# Antibody substitutions at the RNA-binding domain of Ehrlichia chaffeensis Rho

The surface covered by the binder consists of several β-strands, their adjoining loops and a short stretch of helix, with charged side chains interspersed among aromatic ones. It belongs to the RNA-binding domain of transcription termination factor Rho 1 from Ehrlichia chaffeensis, and the binder is an antibody Fv. Every structure and effect reported here comes from a computed assessment of the interface, not from measurement.

Target sequence: AAIGGGVVEILSDGFGFLRSPEANYAASGDDVYISAGQIKKFNLRTGDIVSGEIRAPSEKERYFTLVKAHSINFTD

Starting Fv: VH: QVQLVQSGAEVKKPGASVKVSCKASGYSFTDLIIHWVRQAPGQGLEWMGYIDMEFSDAKYNEKFKGKATMTSDTSASTAYMELSSLRSDDTAVYYCARLSVLSPEDFYWGQGTTVTVSS VL: DIVMTQSPSTLSASVGDRVTITCKASQSIRKYLAWYQQKPGKAPKLLISDASRLGSGVPSRFSGSGSGTEFTLTISSLQPDDFATYFCQQKRRAPSTFGQGTKLEIK

Computed backbone of the complex, before any changes:
Amino acid sequence: AAIGGGVVEILSDGFGFLRSPEANYAASGDDVYISAGQIKKFNLRTGDIVSGEIRAPSEKERYFTLVKAHSINFTD
Amino acid sequence: QVQLVQSGAEVKKPGASVKVSCKASGYSFTDLIIHWVRQAPGQGLEWMGYIDMEFSDAKYNEKFKGKATMTSDTSASTAYMELSSLRSDDTAVYYCARLSVLSPEDFYWGQGTTVTVSS
Amino acid sequence: DIVMTQSPSTLSASVGDRVTITCKASQSIRKYLAWYQQKPGKAPKLLISDASRLGSGVPSRFSGSGSGTEFTLTISSLQPDDFATYFCQQKRRAPSTFGQGTKLEIK
């Protein structure tokens, strides 16, 4: 499984993205999607720093998706 | 295929309240967030907020706090929006919608519910 | 709140024309913009998400471009079915906001 990370930005629809630093997290140019459910489960807020397991988009999806958080703000 | 079916049109007098329902069917997604959008006659669209049906909590556009109350019945896959203390400028079509940037296939709108407030 | 300004408000064109509708945001919304088509008495229909991604089942004559603060919806060859009102919506920051609409009238 691939590893990704970045800074959380929660959007108006309740889900969010990890804003990845360039080059370090090999995402194909788009930010990593975080579902509304994961945001609530982990009490994520805009500005939080997250790293974890990501998966590639399925055939109808357009973003890599966070599957499992390994650290939030450098703690687990 | 996902469908959103809304309750029928309502005619109300000023001061009354109204509760609009939005039933989701064709359910195939883990995150069920229902947005509410209004459109006054001859006007553009205004986002009112959303309800997260999994956690039964809502986020409101500040403009509509105190006017709108969003609730849900997750077992019935139904979201509700109640408008209180109706005024003539609450006359509008109210839409529920499931909007997703993850996949274009997940952008669905209900058929709309016309609420008319006649003074 | 992020203000979305559409231009023009009304556009008259003939079948076969290339038409362009512009949406400007009062602050950057990156790519988080959708375009909708709405016909009288009907709910809006998604045309474009993420500024440029064509919605499912939407004819390829529709396209979107832009990022940041300026965005464009283009219909490459106007068809009779394209008579409608078009709206943009920013989805970056709550409250989500819509442009005021562009009514496309076919001559």

Numbering is sequential along each chain and follows no antibody scheme. Binder residues are marked heavy-chain or light-chain, and all other numbered residues are the target's. Each mutant is made from, and compared with, the best design so far, called the baseline.

## CDR-H3 and the light-chain loops

Heavy-chain V101S replaces a CDR-H3 valine that rests against target Phe15 and Phe17. Predicted engagement of the target intensifies, and this mutant becomes the baseline. The serine only grazes Asp13, Phe15 and Arg62, while neighboring heavy-chain Leu102 gives up Glu61 and settles against Phe15. The smaller, polar side chain may let the loop sit more comfortably where aromatic and charged residues meet, despite the loss of light-chain links to target Asp30 and Tyr63.

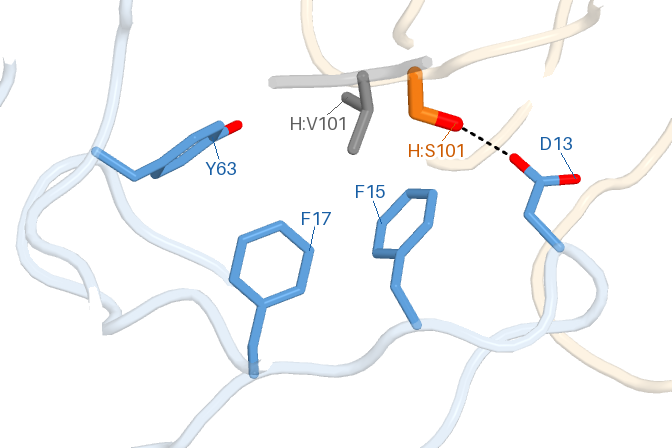
Heavy-chain V101S, with the old side chain in gray, the new one in orange, and target Asp13, Phe15, Phe17 and Tyr63 in blue. The close-ups each come from a single predicted structure, whose polar contacts are dashed; only those that persist from model to model count as bonds in the text.

The reversion, heavy-chain S101V, is combined with light-chain R30Y in CDR-L1 and R93I in CDR-L3. The serine makes only glancing contacts, whereas both arginines form salt bridges with Glu9, and light-chain Arg30 also hydrogen-bonds to the Tyr25 backbone. The computed verdict is worse binding. The tyrosine lies against Ala27, the isoleucine skims Ser12 and the valine finds no lasting partner. Heavy-chain Leu102 leaves Phe15 and Tyr33, which could matter as much as the missing salt bridges.

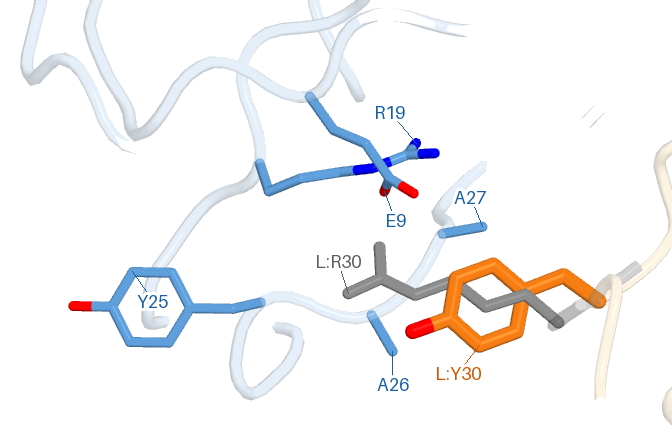
Light-chain R30Y with target Glu9, Arg19, Tyr25, Ala26 and Ala27.

Heavy-chain S101V next accompanies light-chain K31R and R53Y. Both original light-chain residues hold a positive charge near target Arg62, and the CDR-L2 arginine touches it. The expected effect on affinity is detrimental. The new arginine pairs with Asp30 and Asp31 and the tyrosine meets Arg62, but the Fv shifts and heavy-chain Leu102 again loses Phe15 and Tyr33. The valine shared with the previous mutant is a plausible contributor.

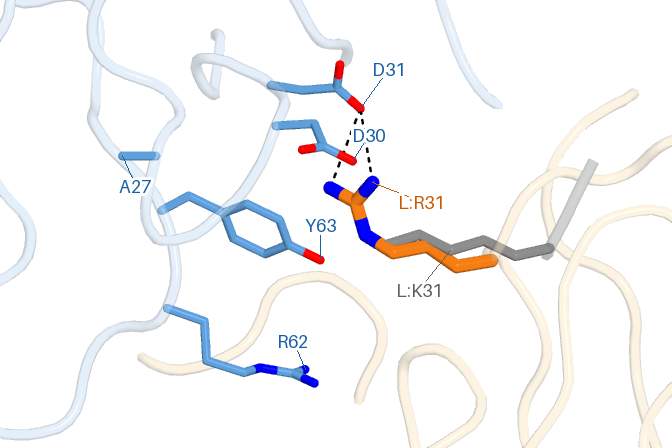
Light-chain K31R with target Ala27, Asp30, Asp31, Arg62 and Tyr63.

Light-chain R92Q, R93S and A94L alter consecutive CDR-L3 residues. Both arginines pair with Glu9, the first also makes a backbone hydrogen bond with Ser12, and the alanine sits against Ser12. With these substitutions, the Fv is predicted to bind worse. The glutamine hydrogen-bonds to Glu9 and the other new residues lie at Ser12, but the pose moves. Loss of positive charge opposite Glu9 is a likely factor, although the individual effects cannot be separated.

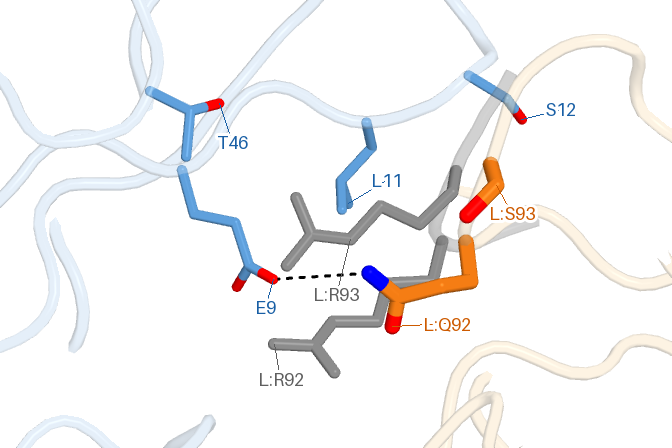
Light-chain R92Q and R93S with target Glu9, Leu11, Ser12 and Thr46.

## The heavy-chain rim

Heavy-chain S103D places an acid at a CDR-H3 position with no persistent target contact. Swapped into the baseline, it leaves predicted binding about the same and is not kept. The aspartate also finds no partner, so its charge probably has little bearing on the interface.

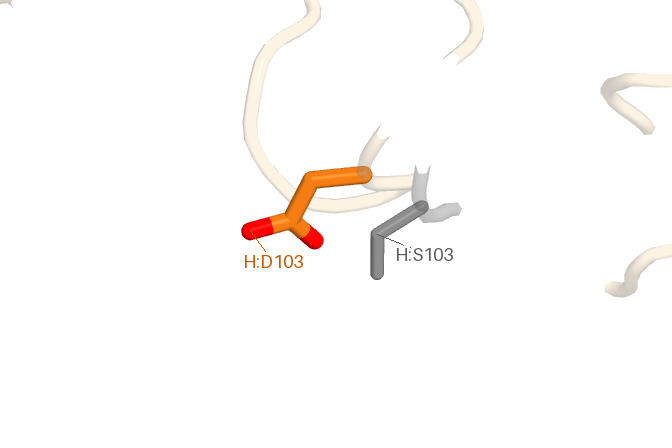
Heavy-chain S103D, with no target residue near enough to be drawn.

Heavy-chain E54Q neutralizes a CDR-H2 glutamate that makes no stable contact with the target. Modelled engagement persists essentially unchanged, and the baseline keeps its glutamate. The glutamine likewise stays clear of the target, which may explain the indifference, and light-chain Arg30 picks up a contact with Ala26.

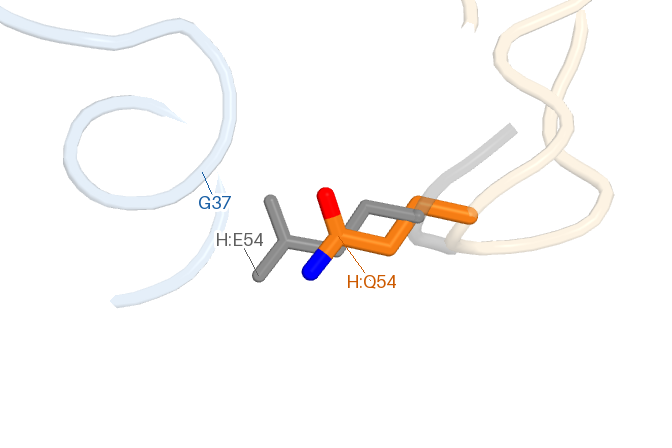
Heavy-chain E54Q with target Gly37.

## Around the Glu9 strand and the Ser12–Asp13 loop

Light-chain A94G removes the methyl group that rests on Ser12. Binding, as computed, worsens. The glycine only brushes Ser12, and light-chain Arg93 loses its salt bridge with Glu9, although heavy-chain Asp52 gains one with Lys40. Glycine probably costs both a snug contact and some rigidity in CDR-L3.

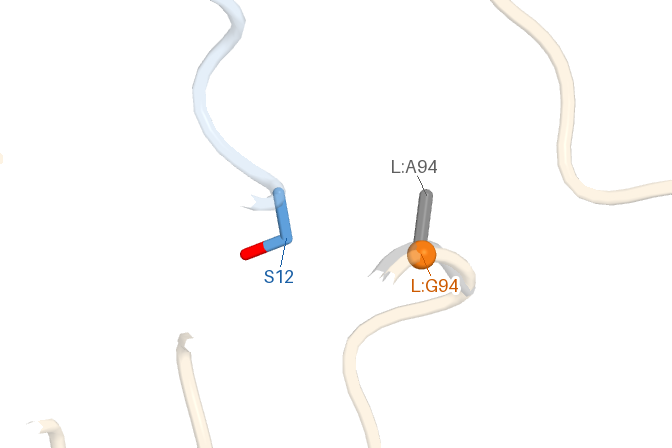
Light-chain A94G with target Ser12.

Heavy-chain I33T puts a smaller, polar residue in place of a CDR-H1 isoleucine that lightly touches Asp13, Gly14 and Ala36. The predicted effect on affinity is unfavorable. The threonine still grazes Asp13 and Ala36, but heavy-chain Ser101 takes over Phe15 from heavy-chain Leu102, and light-chain Arg30 and Arg93 both release Glu9. The small local change hardly explains the result, so the isoleucine may help position the surrounding loops.

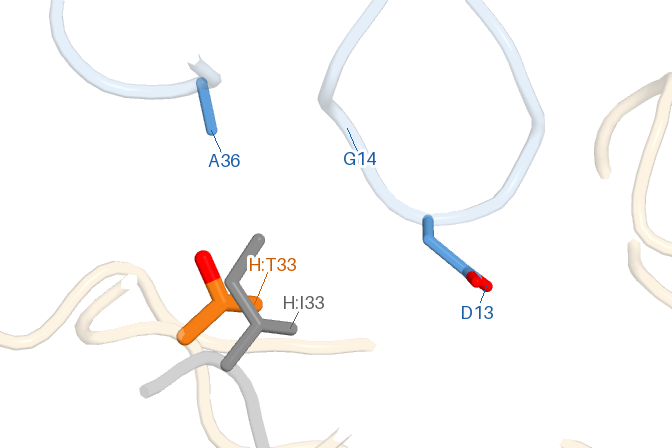
Heavy-chain I33T with target Asp13, Gly14 and Ala36.

Light-chain R92K exchanges one positive side chain for another at the position that pairs with Glu9 and bonds to the Ser12 backbone. If this substitution is made, the Fv is expected to bind less well. The lysine keeps both interactions, yet light-chain Lys91 loses a backbone hydrogen bond to Ser12 and light-chain Arg93 loses Glu9. Charge alone appears insufficient, and the broad guanidinium group of arginine may better support the loop's geometry.

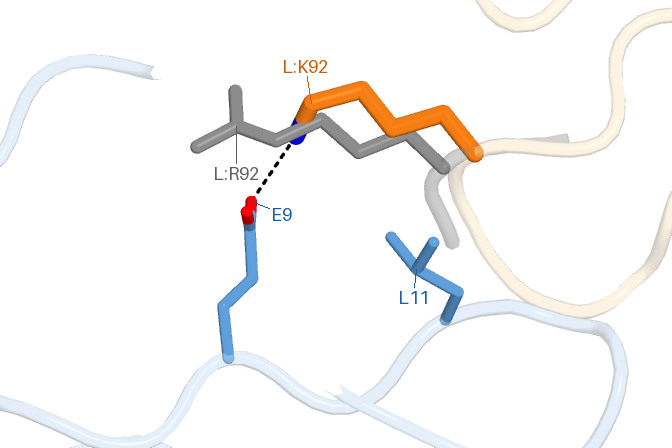
Light-chain R92K with target Glu9 and Leu11.

Light-chain Y32Q replaces a CDR-L1 tyrosine that lies on Leu11 and hydrogen-bonds to Arg19. Introduced into the baseline, it probably impairs predicted binding. The glutamine retains Leu11 but not the bond to Arg19, and the salt bridges of light-chain Arg30 and Lys91 disappear. The long, rigid tyrosine may be better able to span a hydrophobic and a polar partner.

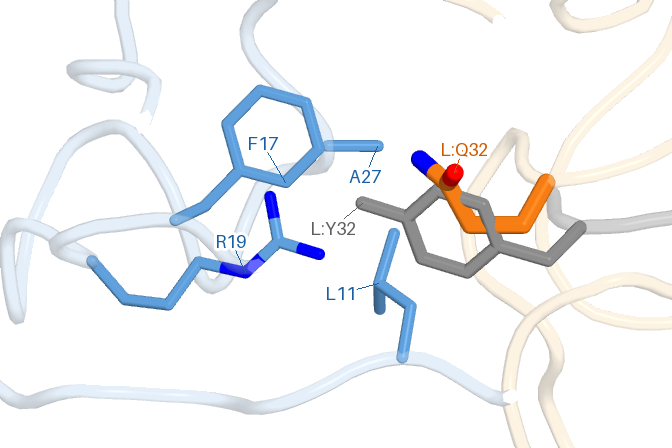
Light-chain Y32Q with target Leu11, Phe17, Arg19 and Ala27.

Heavy-chain D52K is combined with light-chain K91M and S96Y. In the baseline the aspartate just reaches Ala36 and the serine just reaches Ser12, while the lysine pairs with Asp13 and bonds to Ser12 through its backbone. Predicted engagement wanes sharply. The Fv can no longer be placed reliably on the target, so no new contacts can be assigned. Loss of the Asp13 salt bridge, crowding at Ser12 and a positive charge near Lys40 are all possible causes.

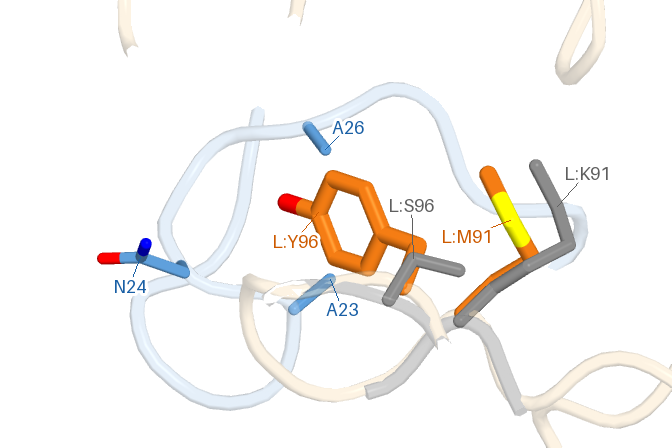
Light-chain K91M and S96Y, with the previous binder superimposed on the new pose, beside target Ala23, Asn24 and Ala26.

Light-chain K91Y changes only that lysine, the partner of Ser12 and Asp13. The modelled verdict is weaker binding. The tyrosine retains a hydrogen bond from its backbone to Ser12 but cannot form the salt bridge. New heavy-chain bonds to target Asp13, Lys40 and Arg62 do not compensate, which suggests that this position needs its positive charge.

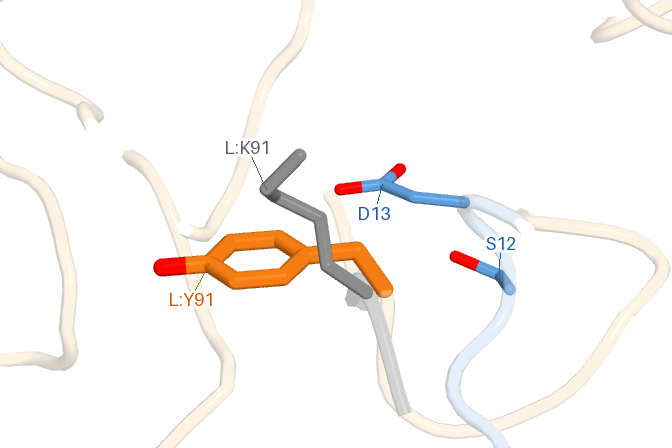
Light-chain K91Y with target Ser12 and Asp13.

## The Ala27 loop, Arg62 and the aromatic patch

Heavy-chain S100K, at a serine that skims Asp13, accompanies light-chain R30Y and R53Q. Light-chain Arg30 bonds to Glu9 and Tyr25 but lies near the like-charged Arg19, and light-chain Arg53 rests against Arg62. The expected effect on affinity is beneficial, and all three substitutions enter the baseline. The tyrosine covers Ala26 and Ala27, the lysine grazes Asp13 and Tyr33, and the glutamine has no lasting contact. Reduced repulsion and new packing may both contribute, but no substitution can be credited alone, and light-chain R30Y also appears in an earlier, poorer mutant.

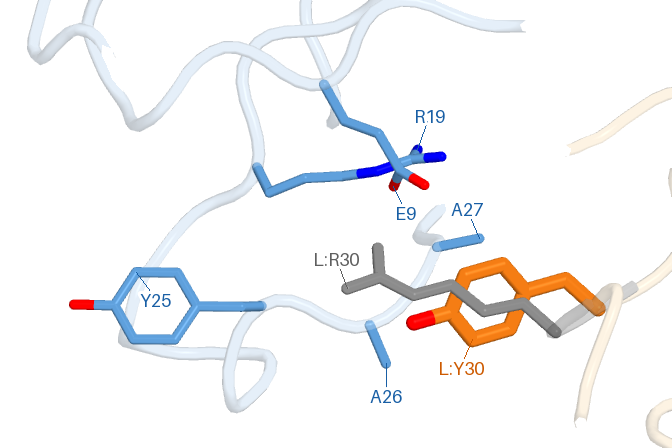
Light-chain R30Y beside target Glu9, Arg19, Tyr25, Ala26 and Ala27.

Heavy-chain L102F is combined with light-chain K91Y and S96N. The leucine sits among Phe15, Tyr33 and Tyr63, the lysine holds Ser12 and Asp13, and the serine brushes Ser12. With these substitutions in place, the Fv is predicted to bind more weakly. The phenylalanine trades Phe15 for Glu61, the asparagine hydrogen-bonds to Ser12, and the Asp13 salt bridge is lost. Since light-chain K91Y is unfavorable alone, it may account for the decline, leaving the value of its companions unresolved.

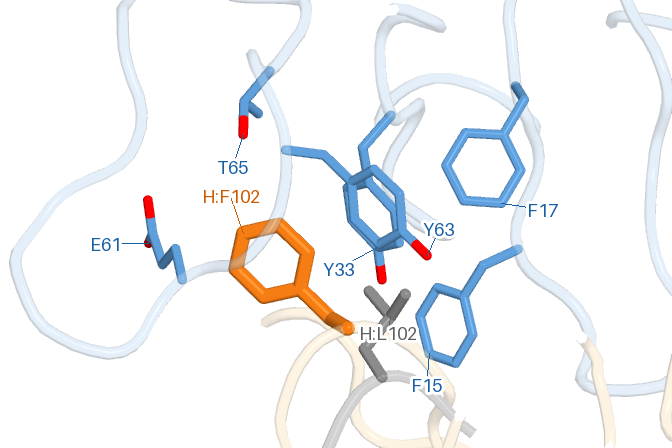
Heavy-chain L102F with target Phe15, Phe17, Tyr33, Glu61 and Tyr63.

## The helix and the heavy-chain side of Asp13

Heavy-chain D52F puts an aromatic ring in place of the CDR-H2 aspartate, which pairs with Lys40 in the starting design but only grazes Ala36 in the baseline. Swapped in, it boosts predicted binding and is carried forward. The phenylalanine lies across Ala36, Gly37 and Lys40, and light-chain Tyr30 leaves Ala26 while gaining Ser28 and a hydrogen bond to the Gly29 backbone. The small helical residues and the aliphatic stem of Lys40 probably offer a flat surface that suits a ring.

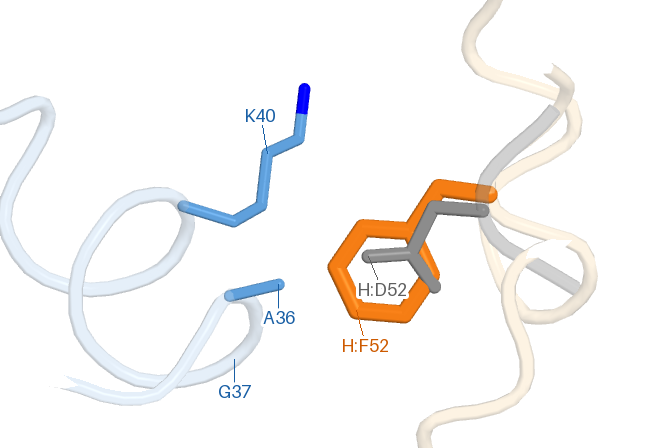
Heavy-chain D52F with target Ala36, Gly37 and Lys40.

Heavy-chain H35K replaces a CDR-H1 histidine that rests against Asp13. Computed engagement of the target weakens. The lysine forms a salt bridge with Asp13, but heavy-chain Phe55 loses Lys40, heavy-chain Glu105 loses Lys60, and light-chain Gln53 loses Arg62. Because light-chain Lys91 already pairs with Asp13, another lysine may add too little to offset the rearrangement.

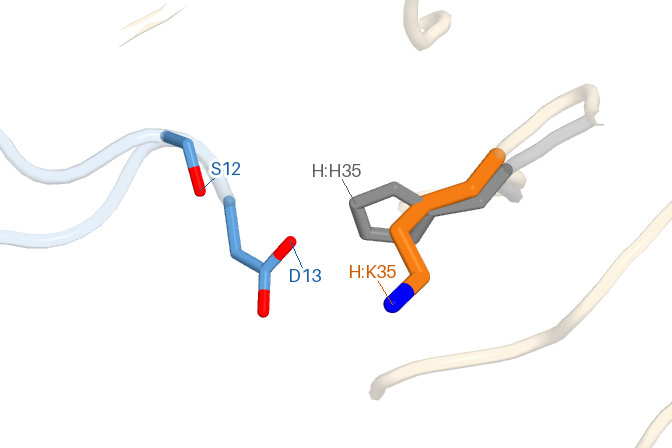
Heavy-chain H35K with target Ser12 and Asp13.

## The light-chain edge at Glu9 and Ala27

Light-chain R92W replaces the arginine that pairs with Glu9, bonds to the Ser12 backbone and lies close to the positive Arg19. The predicted verdict is much worse binding. The tryptophan keeps the backbone bond and leans on Glu9 and Leu11, but the salt bridge is gone. Covering a carboxylate with a bulky, uncharged ring probably costs far more than is gained by easing repulsion from Arg19.

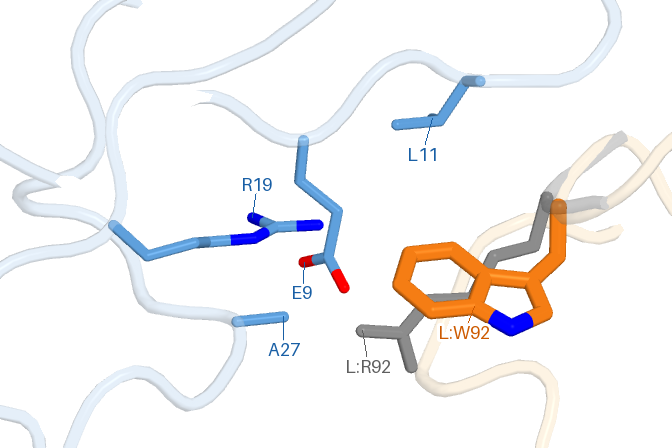
Light-chain R92W with target Glu9, Leu11, Arg19 and Ala27.

Light-chain Y30S shortens the side chain that lies along Ala27 and Ser28 and hydrogen-bonds to Gly29. The modelled effect on affinity is detrimental. The serine makes only a faint contact with Ala27. Although it retains a hydroxyl, it appears too short to cover this loop or reach its backbone.

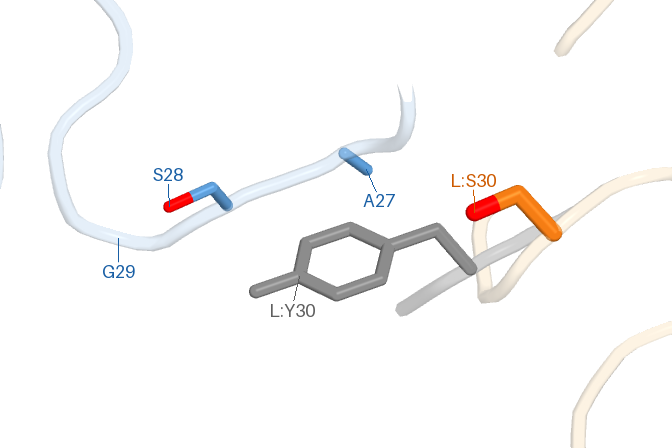
Light-chain Y30S with target Ala27, Ser28 and Gly29.

Light-chain R93L replaces an arginine that, in the present baseline, only skims Ser12. If this substitution is made, the Fv is expected to bind slightly worse. The leucine lightly touches Glu9 and Ser12, and contacts elsewhere are both gained and lost. They offer no clear explanation, although a positive charge near Glu9 may help even without a stable salt bridge.

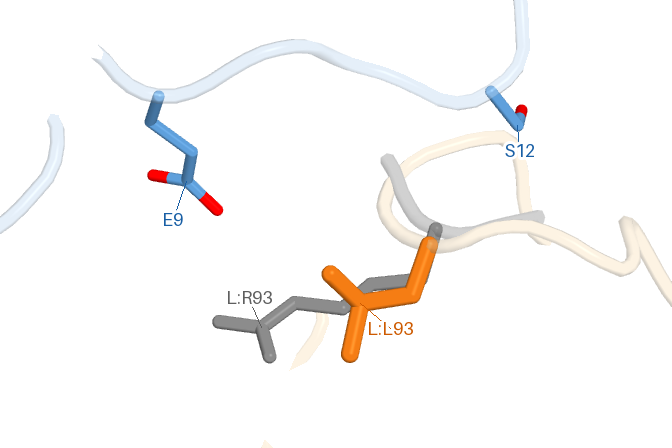
Light-chain R93L with target Glu9 and Ser12.

## The whole interface

The best design carries heavy-chain D52F, S100K and V101S with light-chain R30Y and R53Q. It is predicted to bind far better than the starting Fv, and its interface is modelled with moderate confidence.

Final Fv: VH: QVQLVQSGAEVKKPGASVKVSCKASGYSFTDLIIHWVRQAPGQGLEWMGYIFMEFSDAKYNEKFKGKATMTSDTSASTAYMELSSLRSDDTAVYYCARLKSLSPEDFYWGQGTTVTVSS VL: DIVMTQSPSTLSASVGDRVTITCKASQSIYKYLAWYQQKPGKAPKLLISDASQLGSGVPSRFSGSGSGTEFTLTISSLQPDDFATYFCQQKRRAPSTFGQGTKLEIK

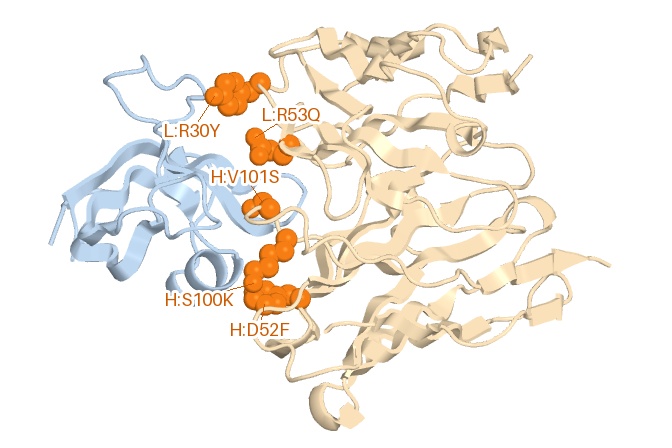
The final complex, with the target in pale blue, the binder in pale orange and the side chains that differ from the start as orange spheres.

The predictions favor a binder that meets the Glu9–Asp13 segment with specific positive side chains. Light-chain Arg92 pairs with Glu9, light-chain Lys91 pairs with Asp13, and both bond to Ser12 through their backbones. Around them, the preferred residues are light-chain Ala94, heavy-chain Ile33 and His35 and, less certainly, light-chain Tyr32. Heavy-chain Tyr50 also covers Asp13 and Gly14, but its contribution is untested.

On either side, the predictions favor aromatic rings over small target residues, with heavy-chain Phe52 on the helix and light-chain Tyr30 on the Ala27–Gly29 loop. In CDR-H3, serine is preferred to valine at heavy-chain position 101, beside the leucine that contacts target Tyr33. The target's Lys40, Lys60 and Arg62 are met by acids, respectively heavy-chain Asp57, heavy-chain Glu105 and light-chain Asp50, although no mutant probes these acids.

The predictions argue against replacing light-chain Lys91 or Arg92 with aromatic residues, exchanging that arginine even for lysine, adding another lysine at heavy-chain position 35, and shrinking light-chain Tyr30 or Ala94. Charge changes at heavy-chain positions 54 and 103, which make no lasting contact with the target, bring no expected benefit.